# Nanobody design review: a Chloroflexota cold-shock protein

The target is a cold-shock protein from Chloroflexota.

Target sequence: MTGKYIGRVKWYNAKKGYGFIVRGAGEEIFFHKSATVGDVEEYEEGQWILYDVETTTKGPEATDVEPYTGEPLS

Starting nanobody, numbered sequentially along the chain: QVQLQESGGGLVQPGGSLRLSCAASGSIANIDSIGWYRQAPGKQREPVAISLSATRLAYAEPVKGRFTISRDNAQNKVYLQMNSLKPEDTAVYYCWLIDGLTGAESWGQGTQVTVSS

In silico complex, binder last:
């Protein structure tokens, strides 16, 4: 299966550098700023976001996290 | 402004397949943000599958592995192949794009997909 996931930012703490993404069906996945693409300083609650998933010893985490720049305008 | 027209919706049993088509009134060859959203009764409209470029695709978690988005730039069409359909896929499916040159957003009228025993 190719392609990334689409999700929404649940919350992001810019001072600590981590947050969570809401997946489908209400599941959540963790991401750290070190796994983000580009120099994005802040993620807003509800923002659409693209990500991949990597399995770690503590469970799945989001990687290659980036804002979805083609969000619907209305 | 590009106009979009969906087709291919209908009633299907769980485990079945449908192929949605979206016809565009103009060229989509240079449109990067094009794809499919859906809205189930009582829920907010949500992304399903988006073509971010000719080779970059993104899917909502509930459909990844089951749905496939594709384009036919020669015919100005976008498709959504939906396999292994589940009742929770029941929704109105909308074709959508943003024209990167003009910033104009276009939505189709929607096509109903109902997955029921």
């Amino acid at each position: 299966m190719t392609g990334k996931y689409i999700g929404r930012v649940k919350w992001y703490n810019a001072k600590k550098g981590y947050g969570f993404i809401v997946r489908g069906a209400g599941e959540e996945i963790f991401f750290h700023k070190s796994a983000t693409v580009g120099d994005v300083e802040e993620y807003e609650e509800g923002q659409w976001i693209l990500y991949d998933v990597e399995t770690t010893t503590k469970g799945p985490e989001a990687t290659d996290v980036e804002p979805y720049t083609g969000e619907p305008l209305s | 402004q590009v106009q979009l027209q969906e087709s291919g919706g209908g009633l299907v049993q769980p485990g079945g397949s449908l192929r949605l088509s979206c016809a565009a009134s103009g060229s989509i060859a240079n449109i990067d943000s094009i794809g499919w959203y859906r809205q189930a009764p009582g829920k907010q409209r949500e992304p399903v599958a988006i073509s971010l470029s000719a080779t970059r695709l993104a899917y909502a978690e509930p459909v990844k592995g089951r749905f496939t988005i594709s384009r036919d730039n020669a015919q100005n069409k976008v498709y959504l192949q939906m396999n292994s359909l589940k009742p929770e896929d029941t929704a109105v499916y909308y074709c959508w794009l943003i024209d990167g040159l003009t910033g104009a957003e276009s939505w189709g009228q929607g096509t109903q997909v109902t997955v029921s025993s």

All structures and outcomes here are computed, with each swap's effect inferred from a predicted interface rather than measured.

Trial 1. R56->L and Y59->R in CDR2, with I98->L in CDR3, come out behind the starting design in the prediction. In that incumbent, R56 forms a salt bridge with target E66, Y59 makes backbone hydrogen bonds to target K4 and I6, and I98 rests on target L73. The variant has no reliable pose. Leucine cannot keep the salt bridge, and R59 may be repelled by target K4.

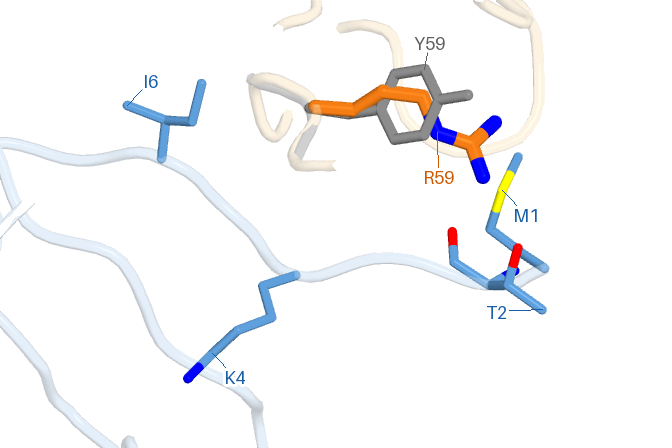
Y59->R laid onto the earlier pose near target K4 and I6, with the old side chain gray, the new one orange and target residues blue. Dashes in these pictures mark polar contacts in a single prediction; the text counts only contacts that most of the models share.

Trial 2. S33->M in CDR1 is predicted to be harmful. The serine only grazes target G70, and with methionine the complex is no longer modelled with confidence. So faint a contact does little to explain the loss.

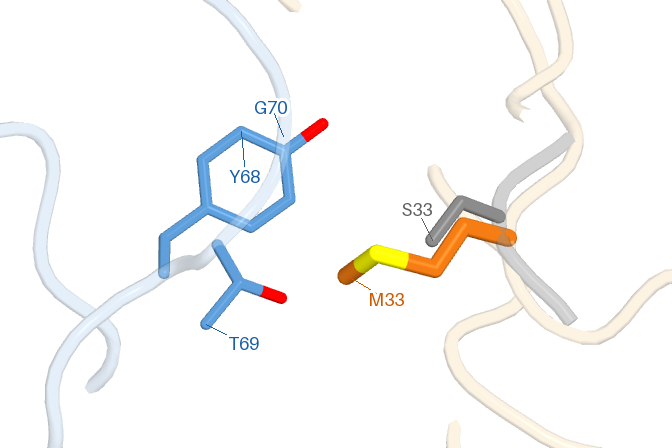
S33->M beside target Y68, T69 and G70.

Trial 3. W96->Q in CDR3 is predicted to be harmless but no help, so the incumbent stays. The tryptophan lies against target G70 and P72, whereas glutamine hydrogen-bonds to target Y68. Binder A58 gains packing on target K4, while binder E105 loses several contacts with the target's tail. These changes may roughly cancel.

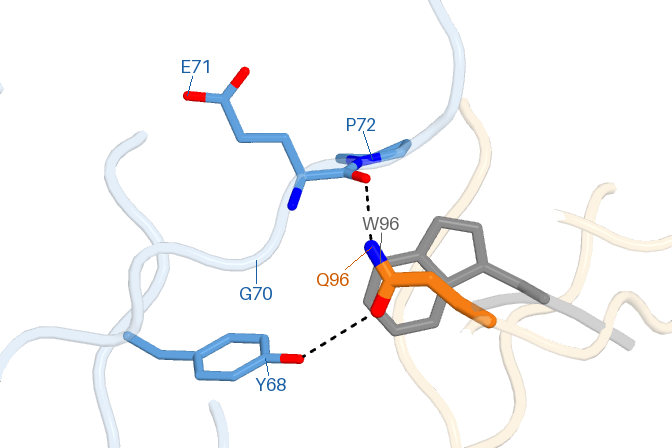
W96->Q with target Y68, G70 and P72.

Trial 4. The CDR2 pair L52->I and R56->S falls behind in the prediction. L52 sits against target L50 and Y68, a hydrophobic patch that isoleucine's earlier branch may fit less well. Serine gives up the salt bridge to target E66. With no dependable pose, either could be responsible.

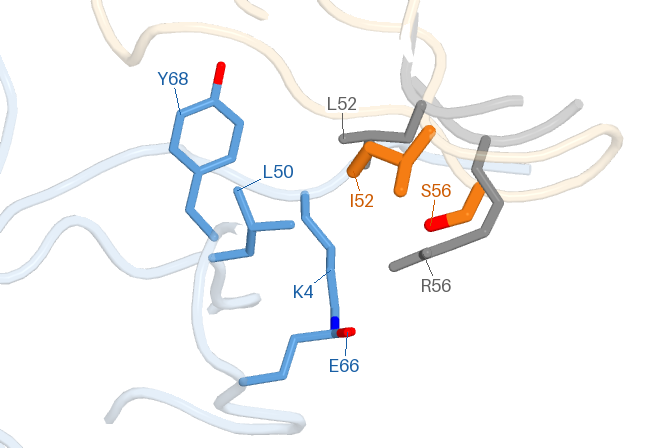
L52->I and R56->S near target L50, E66 and Y68.

Trial 5. I50->R, L57->F and A58->G, all in CDR2, are predicted to be very harmful, and no convincing pose remains. In the incumbent, I50 leans on target Y68, L57 pairs its backbone with target K4, and A58 brushes target K4, I6 and L50. A charge in this largely nonpolar patch could be costly, and glycine could loosen the paired strand.

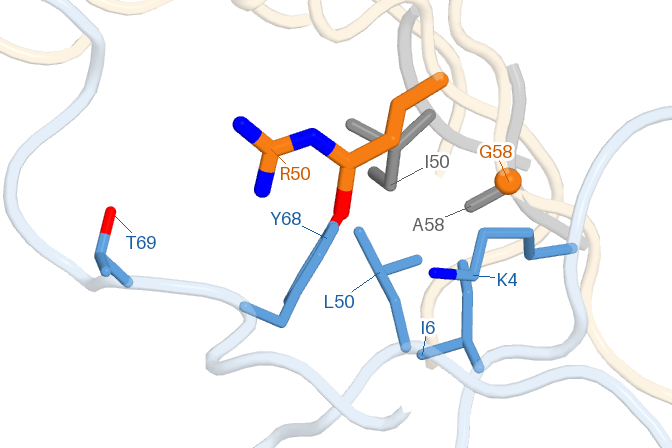
I50->R and A58->G among target K4, I6, L50 and Y68.

Trial 6. The prediction puts I50->W with E105->A far behind, without a trustworthy pose. Tryptophan may be too bulky for the space I50 fills against target Y68. In CDR3, E105 packs against target P72 and L73 and hydrogen-bonds to L73 and S74, and alanine's side chain can make no such bonds.

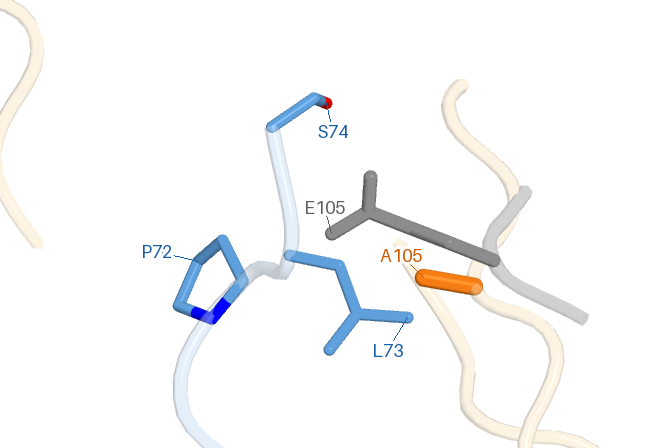
E105->A laid onto the earlier pose beside target P72, L73 and S74.

Trial 7. D32->E and S33->M in CDR1, with E105->Q, come out ahead in the prediction, and this variant becomes the incumbent. Position 32 has no stable contact before or after, and M33 just reaches target T69 and G70. Q105 keeps target P72 but releases L73 and S74, and binder W96 loses its contact with P72. Framework Y37 now packs on target Y68 and hydrogen-bonds to it and to the G70 backbone, which may account for the gain. Since S33->M alone was unfavorable, context appears to matter, and no single swap can take the credit.

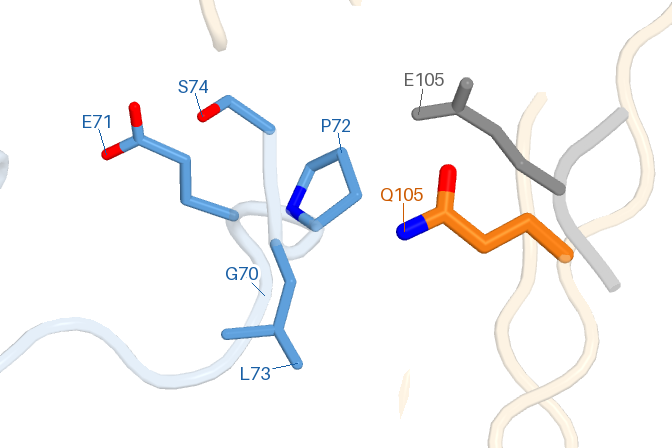
E105->Q alongside target residues G70 to S74.

Trial 8. R56->K with A58->V is predicted to do considerable harm, leaving the pose uncertain. Lysine keeps the charge but lacks arginine's reach and forked tip, which may matter for bridging to target E66. A58 packs on target K4 and I6 in the incumbent, and valine may crowd them.

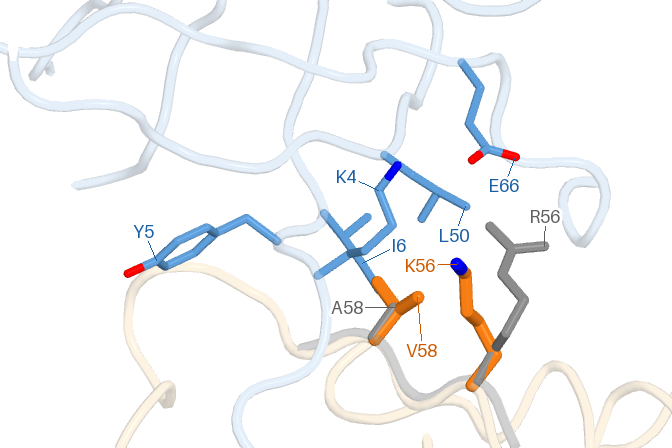
R56->K and A58->V laid onto the earlier pose near target K4, I6 and E66.

Trial 9. L52->G, L57->F and W96->Y land far behind in the prediction, with no credible pose. Glycine removes the side chain that covers target L50 and Y68, a plausible cause. The other swaps put different shapes where L57 touches target M1 and W96 touches target G70, and their share is unknown.

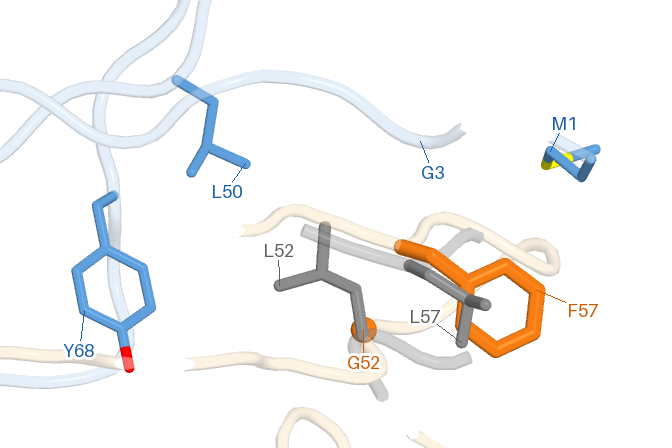
L57->F and L52->G with target M1, G3, L50 and Y68.

Trial 10. M33->P, L57->G and Q105->R are predicted to be strongly harmful, and the binder cannot be placed with confidence. Proline could distort CDR1, where M33 skims target T69 and G70. Glycine could slacken the backbone that L57 pairs with target K4. Arginine adds length and charge where Q105 meets target P72.

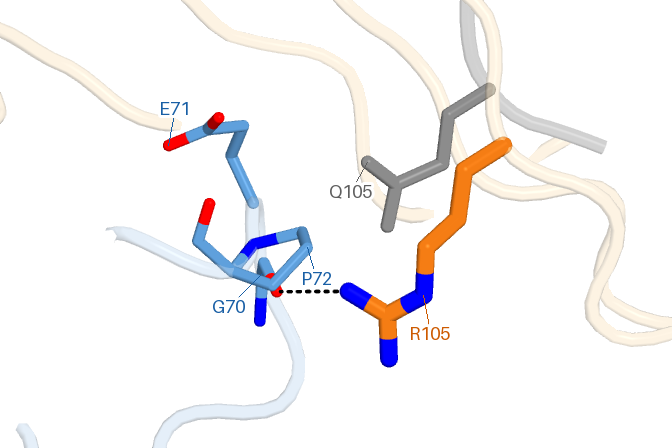
Q105->R next to target G70, E71 and P72.

Trial 11. Combining R56->Y, L57->F and Q105->R leaves the design far behind in the prediction, its pose unresolved. Tyrosine cannot form the salt bridge to target E66. The other two swaps again alter the contacts with target M1 and P72, and both have appeared only in losing combinations, so neither can be judged alone.

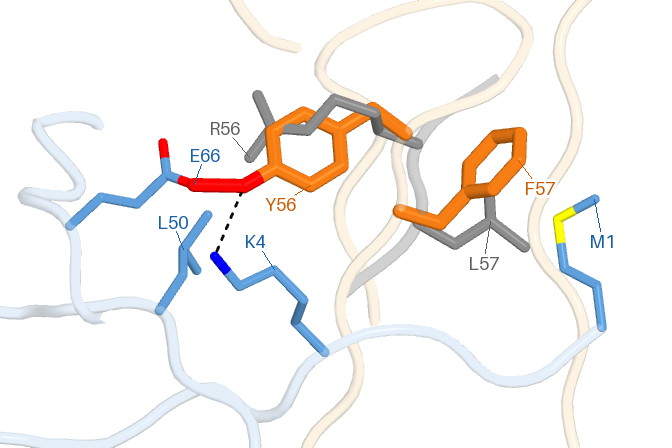
R56->Y and L57->F near target M1, K4 and E66.

Trial 12. A29->S and N30->R in CDR1 are predicted to be helpful, and both carry into the new incumbent. Neither position touches the target consistently, before or after, so the contacts do not explain the gain. An effect on loop shape or overall charge is possible.

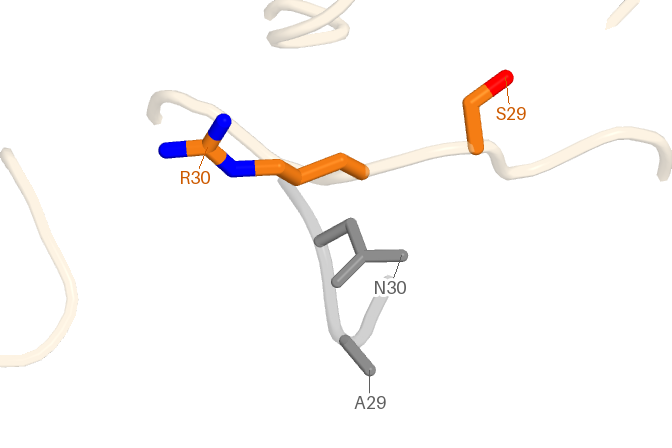
A29->S and N30->R, with the old binder laid onto the new pose and no target residue close enough to draw.

Trial 13. With A58->P and I98->D, the design comes out far behind in the prediction and has no settled pose. A58 rests on target I6, between two binder residues that pair with the target's backbone, and proline would probably disrupt that strand. I98 grazes target T69 and G70, where aspartate may sit poorly near backbone carbonyls.

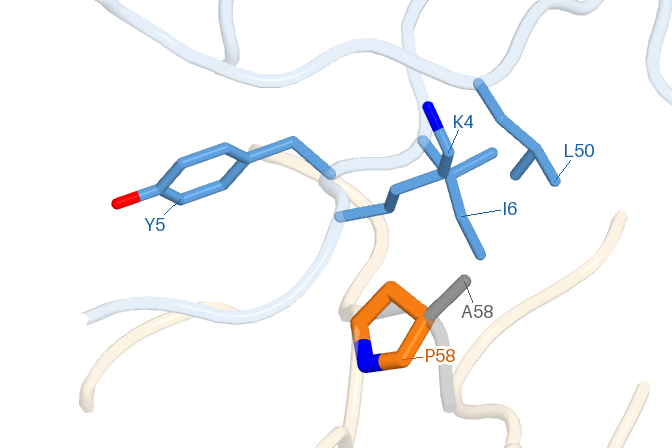
A58->P facing target K4, Y5, I6 and L50.

Trial 14. I98->K comes out ahead in the prediction and joins the incumbent. Isoleucine only brushes target T69 and G70, whereas lysine hydrogen-bonds to the T69 backbone. Its long chain and terminal amine seem suited to reaching this loop, something neither leucine nor aspartate offers.

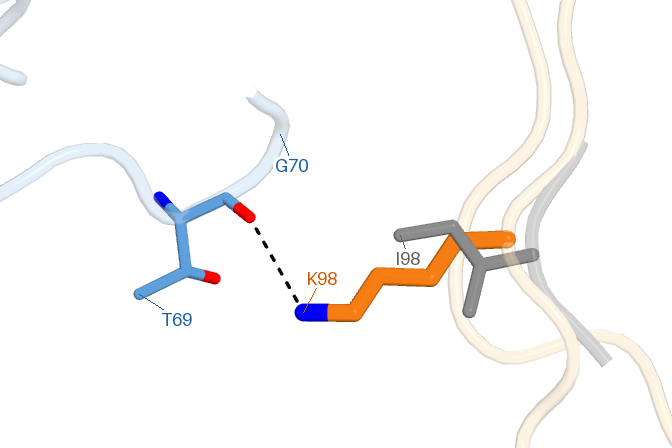
I98->K with target T69 and G70.

Trial 15. L52->Y, R56->K and L57->D are predicted to be very harmful. Y52 keeps target L50 but loses Y68, K56 loses the salt bridge to target E66, and binder E46 leaves target W48. D57 retains the backbone bond to target K4. New contacts from binder E32 to target T69 and from binder M33 to target Y68 apparently fail to compensate. Lysine's lack of any lasting contact suggests that position 56 needs more than a positive charge.

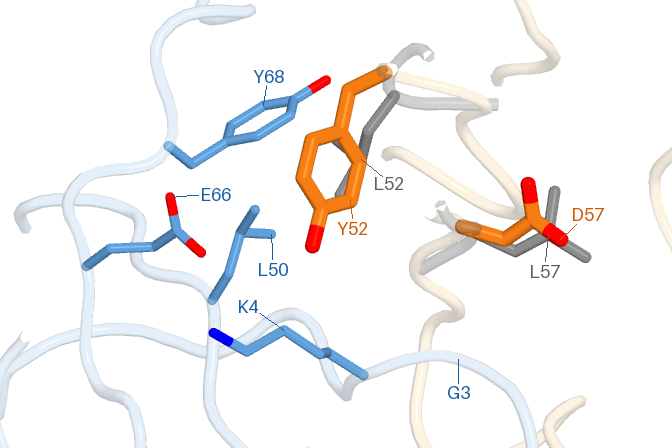
L52->Y and L57->D near target K4, L50, E66 and Y68.

Trial 16. M33->T alone drops far behind in the prediction. M33 packs on target T69 in the incumbent, while the shorter threonine makes no consistent contact. Binder E46 also loses target W48, and binder A58 loses target K4. Methionine seems to help seat this version of the binder, although it hurt the starting design.

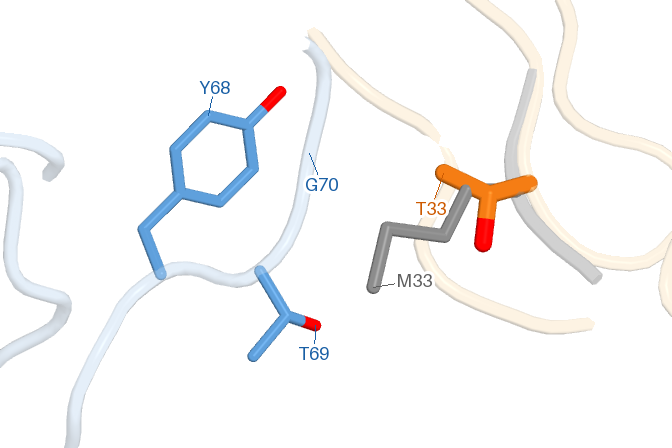
M33->T beside target Y68, T69 and G70.

The best design overall is the one from trial 14, carrying A29->S, N30->R, D32->E, S33->M, I98->K and E105->Q. It comes out far ahead of the start in the prediction, with a confidently modelled interface.

Final sequence: QVQLQESGGGLVQPGGSLRLSCAASGSISRIEMIGWYRQAPGKQREPVAISLSATRLAYAEPVKGRFTISRDNAQNKVYLQMNSLKPEDTAVYYCWLKDGLTGAQSWGQGTQVTVSS

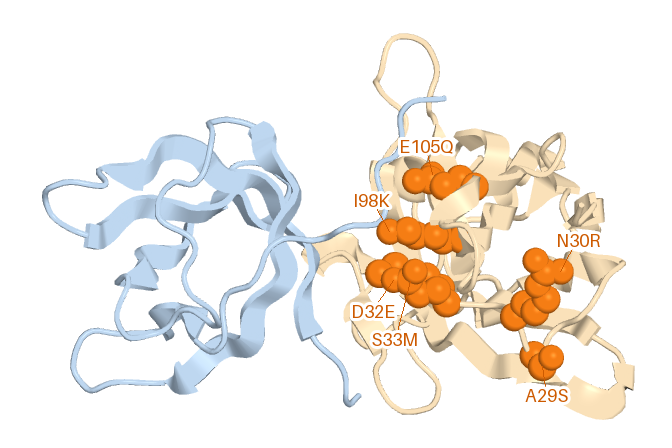
The final complex, with the target pale blue, the binder pale orange and side chains that differ from the start as orange spheres.

For this target, the predictions favor keeping CDR2 intact. Binder L57 and Y59 pair their backbones with target K4 and I6, with a small alanine between them at 58. Medium aliphatic side chains at binder 50 and 52 cover target I6, L50 and Y68, and arginine at 56 bridges to target E66. Every variant that alters CDR2 falls behind, though each carries several swaps, so the individual preferences remain inferences.

The framework supplies much of the remaining modelled interface. Binder Y37 engages target Y68, G70 and P72, E46 and P47 lie against target W48, and Q44 hydrogen-bonds to target R8. Binder E61 and K64 pack on target Y5, and W107 on target P72. None of these positions is varied in the trials.

Along the target's loop at T69 and G70, the predictions favor a long hydrogen-bond donor at binder 98 and, in the final context, methionine at 33. Binder 96 tolerates glutamine in the starting design, and the bonds from 105 to the target's tail appear dispensable. The predictions argue against bulk or charge at 50, glycine or proline in the paired strand, replacing R56 even with lysine, and shortening M33 to threonine once the other swaps are in place.